Student: The site has just one aromatic residue, a tyrosine in a loop among charged and aliphatic neighbours. The target is a cupin domain-containing protein from Corynebacterium ammoniagenes, and the binder is an antibody Fv.

Target: MVEFASAPRVDLGGAGIVERLITPPTQRDIQIIHMTVDGHGHGEEEPYTMNCTTESVHVITGSFVVRTSAEEFTLAAGDTLTFPGAEPHTWRNPTGEKAEVLWVLTGVS

Starting design: VH: QVQLVESGGGLVKPGGSLRLSCVSSGFTDIGLMESWVRQAPGGGLEWVANIRVLSDKIYYVDSVKGRFTSSRDNTKNSLFLQLNSLRAEDTGIYYCTREGEIDENWGQGTLVTVSS VL: DVVLTQSPLSLPVILGQPASISCRSSQSLVDSEGDTYLNWFQQRPGQSPRRLIYKVSNRDSGVPERFSGSGSGTDFTLEISRVEAEDVGIYYCMQTLQLPYTFGQGTKVEIK

This is the structural model for those sequences.
């Protein structure tokens, strides 16, 4: 069990964000990152990949935009986007309101 | 039990190249950040490269950007730093570091000397 | 870049007496969730740096209770309640709020 208050910060780059690993770091099958994004917070300008098989992002509150190599997805609260870990992507909060999302990674290497 | 061991330092002329290695052992977690840190002869410490364990992105400090390249080989628990176009101001002890959930580990360092 | 300024840079101490090192940041080290990312490191002569304190006041495993950290926002302090001979070395504050991570200049602690 991981208590949120003690979950370690991860730094995947970007501005106006806080990311925490909320799963046990010894569990390579699945990892979940909780992220808060200030208004107009964003990932790095250059798209990146994750060292995992499959990645999903789920919006808890607010709005969130994910840009992949092929297209841009606008997610509202409750929406989920799933794509390969090797898919180059970046993201942003398009609004002035704080957003909250979960990143779910499977097959972390 | 946990250990980081750097190697590959040495004496090189300005403009030369070196390849540093860091082998890790005894860790059971995925880690959060791996890094290269250098210490100048006067004692100053500088984070040179930050390697995010979960992504392919690497941050380089501006003074080495374009000259230094880091990479990982997870099958060998190894972190590498390629030092190119070396300058006298790159002289120092180069440490590798690993940030886990609640701990931070440093190797013993490898000395890089750039002198004509 | 976040600039950390330590004071003093040289600190002669007397065994058994308290010692204090200050660190001031050029900007707040608090994230939007309220956590503060200021660490303290010790480097004994001939050794690698070792983290003593993380997130302002949390001692790493194996760090003696005589070391304590405090502060908020931009102003931080490392205290040694009773200095021992093994405490000789250079002490650094360091921030991990944003890349590049940065160190203070260091404070050399030596026995009078």
């Amino acid at each position: 069990m991981v208590e949120f208050a003690s979950a370690p910060r991860v730094d995947l780059g970007g501005a106006g964000i806080v990311e925490r690993l909320i799963t046990p770091p010894t569990q390579r099958d699945i990892q979940i990152i909780h992220m808060t994004v200030d208004g107009h917070g964003h990932g790095e300008e250059e798209p990146y990949t994750m060292n995992c098989t499959t990645e999903s992002v789920h919006v808890i509150t607010g709005s969130f935009v994910v840009r992949t190599s092929a297209e841009e997805f606008t997610l509202a609260a409750g929406d989920t986007l799933t794509f390969p870990g090797a898919e180059p992507h970046t993201w942003r909060n398009p609004t002035g309101e704080k957003a909250e999302v979960l990143w779910v990674l499977t097959g972390v290497s | 039990q946990v250990q980081l061991v750097e190697s590959g330092g040495g004496l090189v002329k300005p403009g030369g190249s070196l390849r540093l290695s860091c082998v890790s052992s005894g860790f059971t977690d995925i880690g959060l950040m791996e890094s290269w840190v250098r210490q100048a002869p006067g004692g100053g410490l500088e984070w040179v490269a930050n390697i995010r364990v979960l992504s392919d992105k690497i941050y380089y400090v501006d003074s080495v950007k374009g000259r230094f390249t880091s990479s990982r080989d997870n099958t060998k628990n190894s972190l590498f730093l390629q030092l190119n176009s070396l300058r006298a101001e790159d002289t120092g002890i180069y440490y590798c570091t690993r940030e886990g959930e609640i701990d931070e580990n440093w190797g013993q360092g490898t000395l890089v000397t750039v002198s004509s | 870049d976040v600039v950390l300024t330590q004071s003093p840079l040289s600190l002669p101490v007397i065994l058994g007496q308290p010692a204090s090192i200050s660190c001031r940041s050029s900007q707040s080290l608090v994230d939007s969730e309220g956590d503060t990312y200021l660490n303290w490191f010790q480097q004994r002569p001939g050794q690698s740096p070792r983290r003593l304190i993380y997130k302002v006041s949390n001692r790493d495993s194996g760090v003696p209770e005589r070391f304590s950290g405090s502060g908020s926002g931009t102003d931080f302090t490392l205290e040694i309640s009773r200095v021992e001979a093994e405490d000789v070395g250079i002490y650094y504050c360091m921030q991990t709020l944003q890349l590049p991570y940065t160190f203070g200049q260091g404070t050399k602690v030596e026995i009078k």

How should I read the comparisons?

Tutor: Every structure and every change in binding here comes from computation, not measurement. Numbering runs sequentially along each chain. Binder residues carry VH or VL, and the others, such as that tyrosine, Y48, are the target's. Each step is compared with the working design, the best so far.

Student: What do VH M33Y, R52K and S55A do?

Tutor: Predicted affinity is higher, and this becomes the working design. In CDR-H1, methionine only rests against target D11, whereas tyrosine also hydrogen-bonds to its backbone. In CDR-H2, VH K52 keeps the arginine's contacts with D11 and L12 but moves its salt bridge from E44 to D11. VH A55 trades a backbone hydrogen bond to N51 for packing against L12 and Y48, which suits a small nonpolar group. VH Y59 also gains a hydrogen bond to E44. No substitution can take the credit alone.

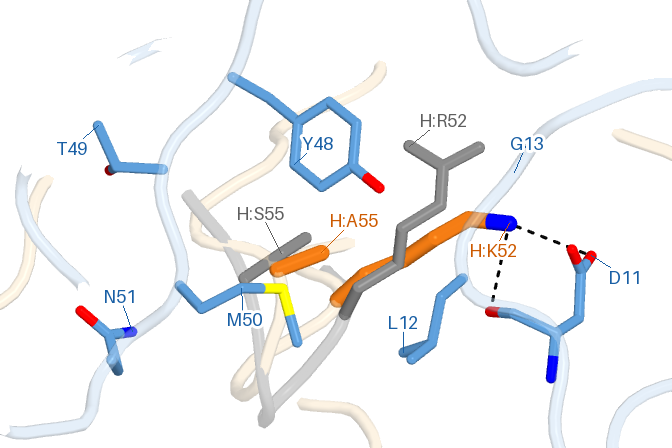
VH R52K and S55A near target D11, L12 and Y48, with old side chains gray, new ones orange and target residues blue. Each close-up shows one of several predicted models, with close polar atoms joined by dashes; the discussion ignores those that don't recur across predictions.

Student: What about VH E101Y with VL E33Y?

Tutor: The pair ranks lower. In CDR-H3, the tyrosine keeps the glutamate's contacts with P8 and P25 and adds L21, but VH L32 loses L21, so one contact may simply displace another. In CDR-L1, either side chain lies against R9 and V18, though tyrosine removes a negative charge near that arginine.

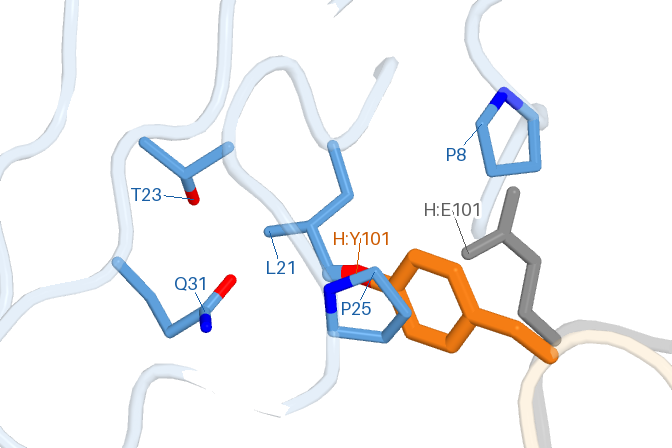
VH E101Y beside target P8, L21 and P25.

Student: And VH L54S with K57N?

Tutor: It ranks far lower, with no reliable pose from which to read new contacts. In the working design, VH L54 lies against L12 and shares a backbone hydrogen bond with N51. VH K57 forms a salt bridge with E44, rests on Y48 and hydrogen-bonds to the L12 backbone. Short, neutral, polar replacements plausibly supply neither the nonpolar surface nor the charge.

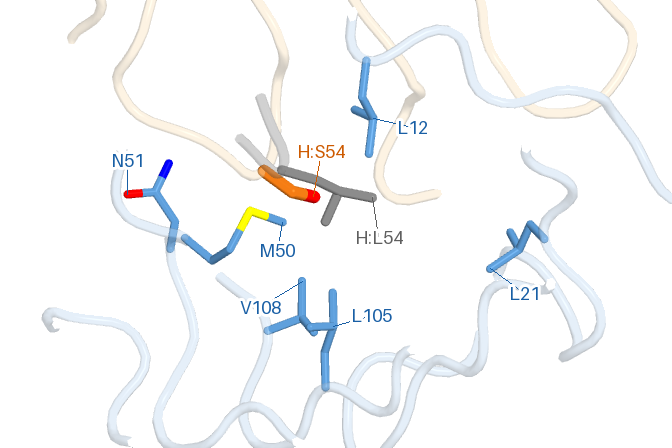
VH L54S among target L12, M50 and N51.

Student: How do VH Y33K and L54V fare?

Tutor: Predicted affinity is much lower. The lysine forms a salt bridge with D11 but lacks the tyrosine's hydrogen bond to its backbone. The valine keeps the backbone bond with N51, yet touches V108 in place of L12. VH D29 and I30 also lose their backbone bonds to R28 and P25, suggesting a disturbance of CDR-H1 that the new charge pair cannot repay.

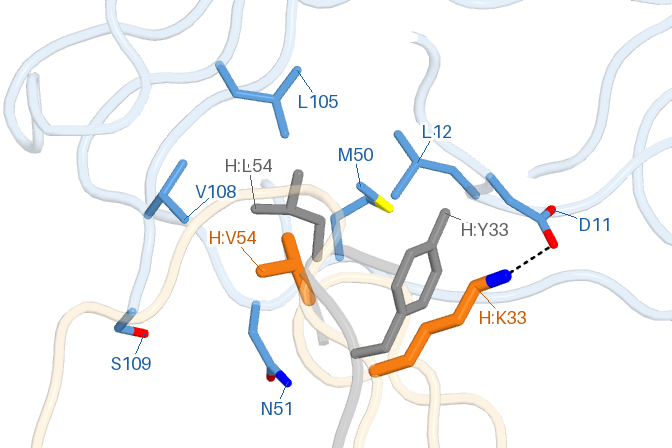
VH L54V and Y33K with target D11, L12, N51 and V108.

Student: What happens with VH I30V and Y59W?

Tutor: They are expected to hurt. Valine preserves the isoleucine's backbone bond with P25 and its contact with Q31. Tryptophan, lacking the tyrosine hydroxyl, loses the hydrogen bond to E44 and finds no stable partner. The salt bridge from VL D35 to R9 goes too. These polar losses are the likelier cause.

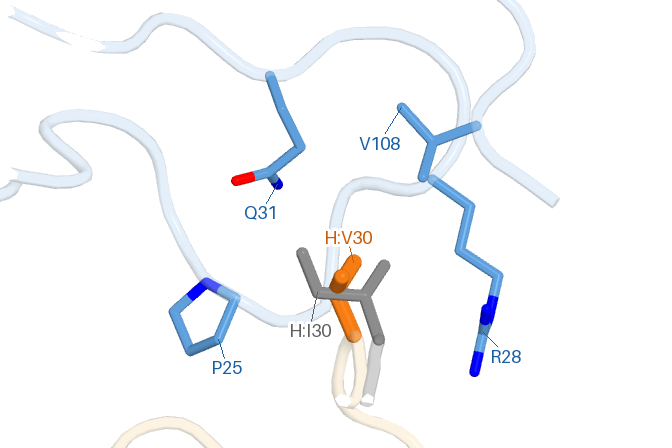
VH I30V near target P25 and Q31.

Student: What comes of VH D29Q and K57Y?

Tutor: This step is predicted to be strongly deleterious. Glutamine behaves like the aspartate, touching P25 and bonding to R28 through its backbone. The tyrosine keeps none of the lysine's contacts with L12, E44 and Y48, and VH Y59 loses E44 as well. That points toward the missing lysine.

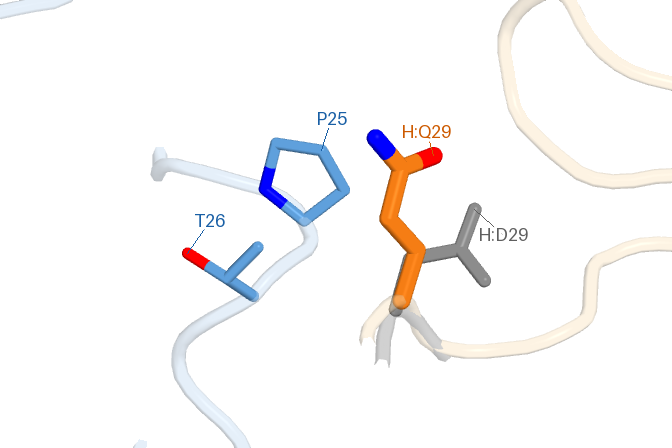
VH D29Q beside target P25 and T26.

Student: What about VH D29Y, I30M and A55V together?

Tutor: The combination ranks lower. VH Y29 keeps the aspartate's contacts, VH M30 adds L21, and VH V55 adds M50 to L12 and Y48. VH L54 gains L105, while VH L32 loses L21. The contacts do not explain the drop, but added packing evidently does not guarantee a higher rank.

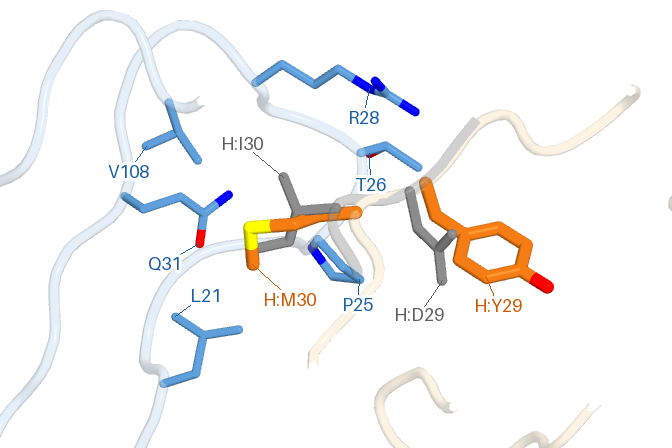
VH I30M and D29Y near target L21, P25, R28 and Q31.

Student: And VH K57N with E101Y?

Tutor: Predicted affinity is far lower. VH Y101 touches P8 and P25, just as the glutamate does. Asparagine, shorter than lysine and uncharged, only grazes E44 and loses L12 and Y48. VH Y59 lets go of E44, and VH A55 of L12, so the surrounding loop seems to loosen.

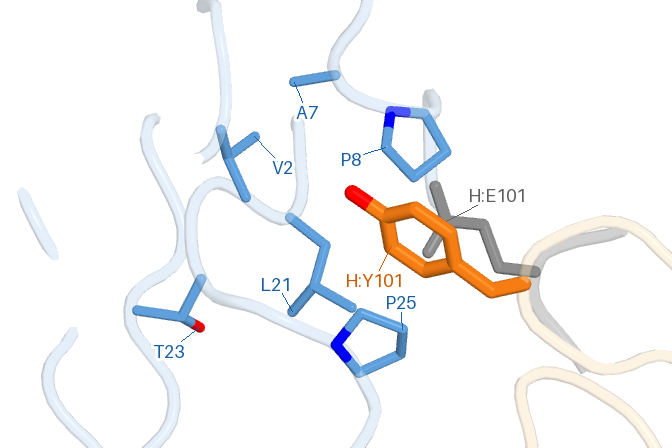
VH E101Y with target P8, T23 and P25.

Student: What do VH D56N and VL D31Y do?

Tutor: They are predicted to be beneficial, and both enter the working design. The CDR-H2 aspartate hardly reaches T49. Asparagine hydrogen-bonds to the T49 side chain and the backbone of T49 and M50, and lies against N51. Its amide can donate hydrogen bonds, which a carboxylate cannot. VL Y31 exchanges a salt bridge with R9 for packing on it and a hydrogen bond to the I17 backbone, while VL E33 loses R9 and V18. Their separate shares are unknown.

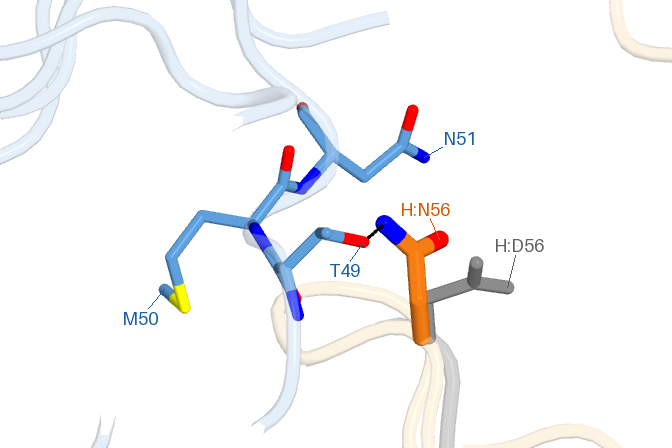
VH D56N beside target T49, M50 and N51.

Student: How about VH Y33E and VL Y37L?

Tutor: This ranks below the working design. Glutamate gives up the tyrosine's packing and hydrogen bond at D11 and puts a negative charge beside that aspartate, so repulsion probably contributes. VH K52 and L54 also lose L12. In CDR-L1, leucine rests on R9, which the tyrosine only brushes, but that is not enough to compensate.

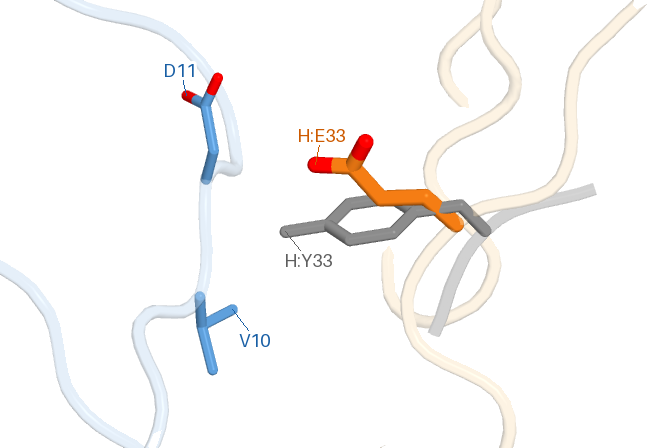
VH Y33E next to target V10 and D11.

Student: What follows from VH T28K and K57N?

Tutor: They are expected to hurt badly. At VH 28, threonine and lysine alike only skim T26 and R28. VH N57 retains mere traces of the lysine's contacts with L12, E44 and Y48. VH K52 switches its salt bridge from D11 to E44, and VH L54 and A55 lose L12. Pairing E44 with another lysine apparently does not replace the original arrangement.

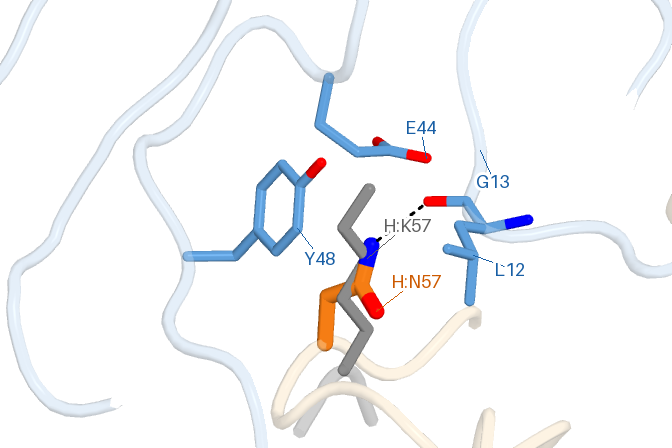
VH K57N facing target L12, E44 and Y48.

Student: And VH I30L with Y33D?

Tutor: Predicted affinity is lower. Leucine reproduces the isoleucine's contacts with P25, R28, Q31 and V108. The short aspartate makes no lasting contact, forfeiting the tyrosine's hold on D11. Since lysine and glutamate at VH 33 also lack the bond to the D11 backbone, that loss is a more consistent explanation than charge alone.

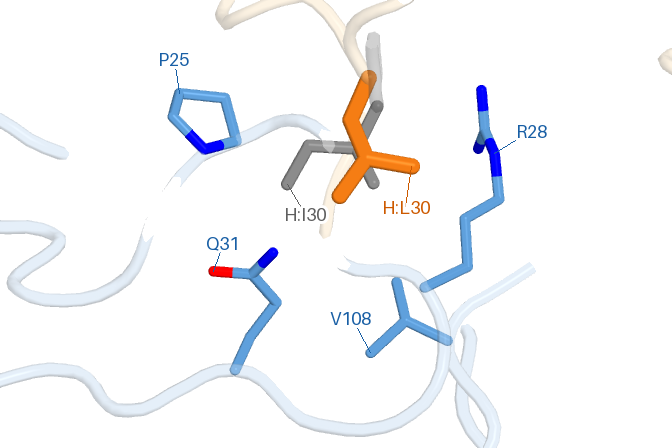
VH I30L among target P25, R28, Q31 and V108.

Student: What about VH K57E and VL Y37E?

Tutor: The design ranks much lower. VH E57 still lies against E44 and Y48, but like charges now face each other where the salt bridge was, and the bond to the L12 backbone is gone. VL E37 gains a salt bridge with R9, which apparently cannot offset those losses.

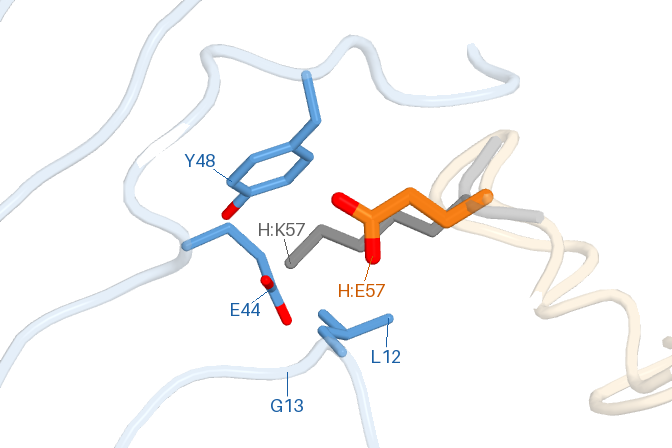
VH K57E near target L12, E44 and Y48.

Student: How do VH I30V, VL Y37W and VL Y101S fare?

Tutor: They are predicted to be strongly deleterious. The smaller valine keeps P25 and Q31 but loses R28 and V108. VL W37 settles against R9. In CDR-L3, serine loses the tyrosine's faint contact with D11. These changes hardly explain so large a fall. The VL tyrosines might support the antibody's own loops, but that is conjecture.

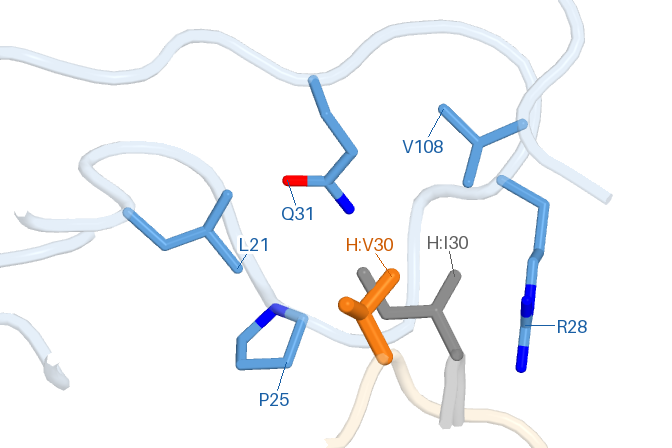
VH I30V with target P25, R28, Q31 and V108.

Student: And VH E101S with VL Y31D?

Tutor: This pair is expected to help, and is carried forward. The small serine touches P25, where the glutamate lies against P8. Restoring VL D31 gives up the bond to I17 but recovers the salt bridge with R9. VL E33 returns to R9 and V18, and VH L32 gains V10. Either substitution could be responsible.

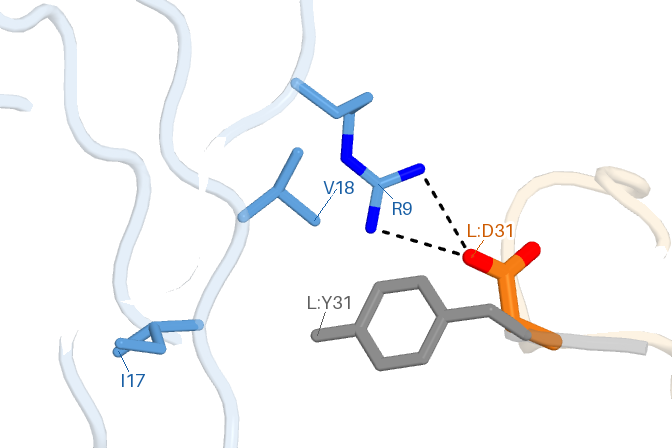
VL Y31D near target R9, I17 and V18.

Student: Which design is best overall?

Tutor: That last one. It ranks far above the start, and its predicted interface is confident. It carries VH M33Y, R52K, S55A, D56N and E101S, with VL back at its starting sequence.

Final design: VH: QVQLVESGGGLVKPGGSLRLSCVSSGFTDIGLYESWVRQAPGGGLEWVANIKVLANKIYYVDSVKGRFTSSRDNTKNSLFLQLNSLRAEDTGIYYCTREGSIDENWGQGTLVTVSS VL: DVVLTQSPLSLPVILGQPASISCRSSQSLVDSEGDTYLNWFQQRPGQSPRRLIYKVSNRDSGVPERFSGSGSGTDFTLEISRVEAEDVGIYYCMQTLQLPYTFGQGTKVEIK

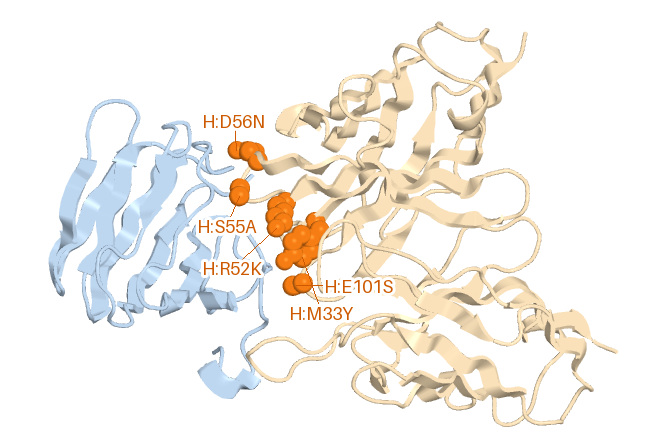
The whole final complex, with the target pale blue, the binder pale orange and side chains that differ from the start as orange spheres.

Student: So what does this target want from a binder?

Tutor: The predictions most consistently favor lysine at VH 57, long and positive enough to lie along Y48 and pair with E44. Every step replacing it ranks far lower, though each includes another substitution. Around D11 and L12, they favor tyrosine at VH 33, lysine at VH 52, and nonpolar leucine and alanine at VH 54 and 55.

They also favor hydrogen-bond donors: asparagine at VH 56 for T49, and tyrosine at VH 59 for E44. Isoleucine at VH 30 and serine at VH 101 sit against P25, while acidic VL D31, E33 and D35 surround R9.

The predictions argue against acids facing D11 or E44, shortening VH L54, and a bulky aromatic at VH 101. Extra packing or a new salt bridge does not pay in these comparisons when it comes with the loss of the contacts at D11, L12 or E44.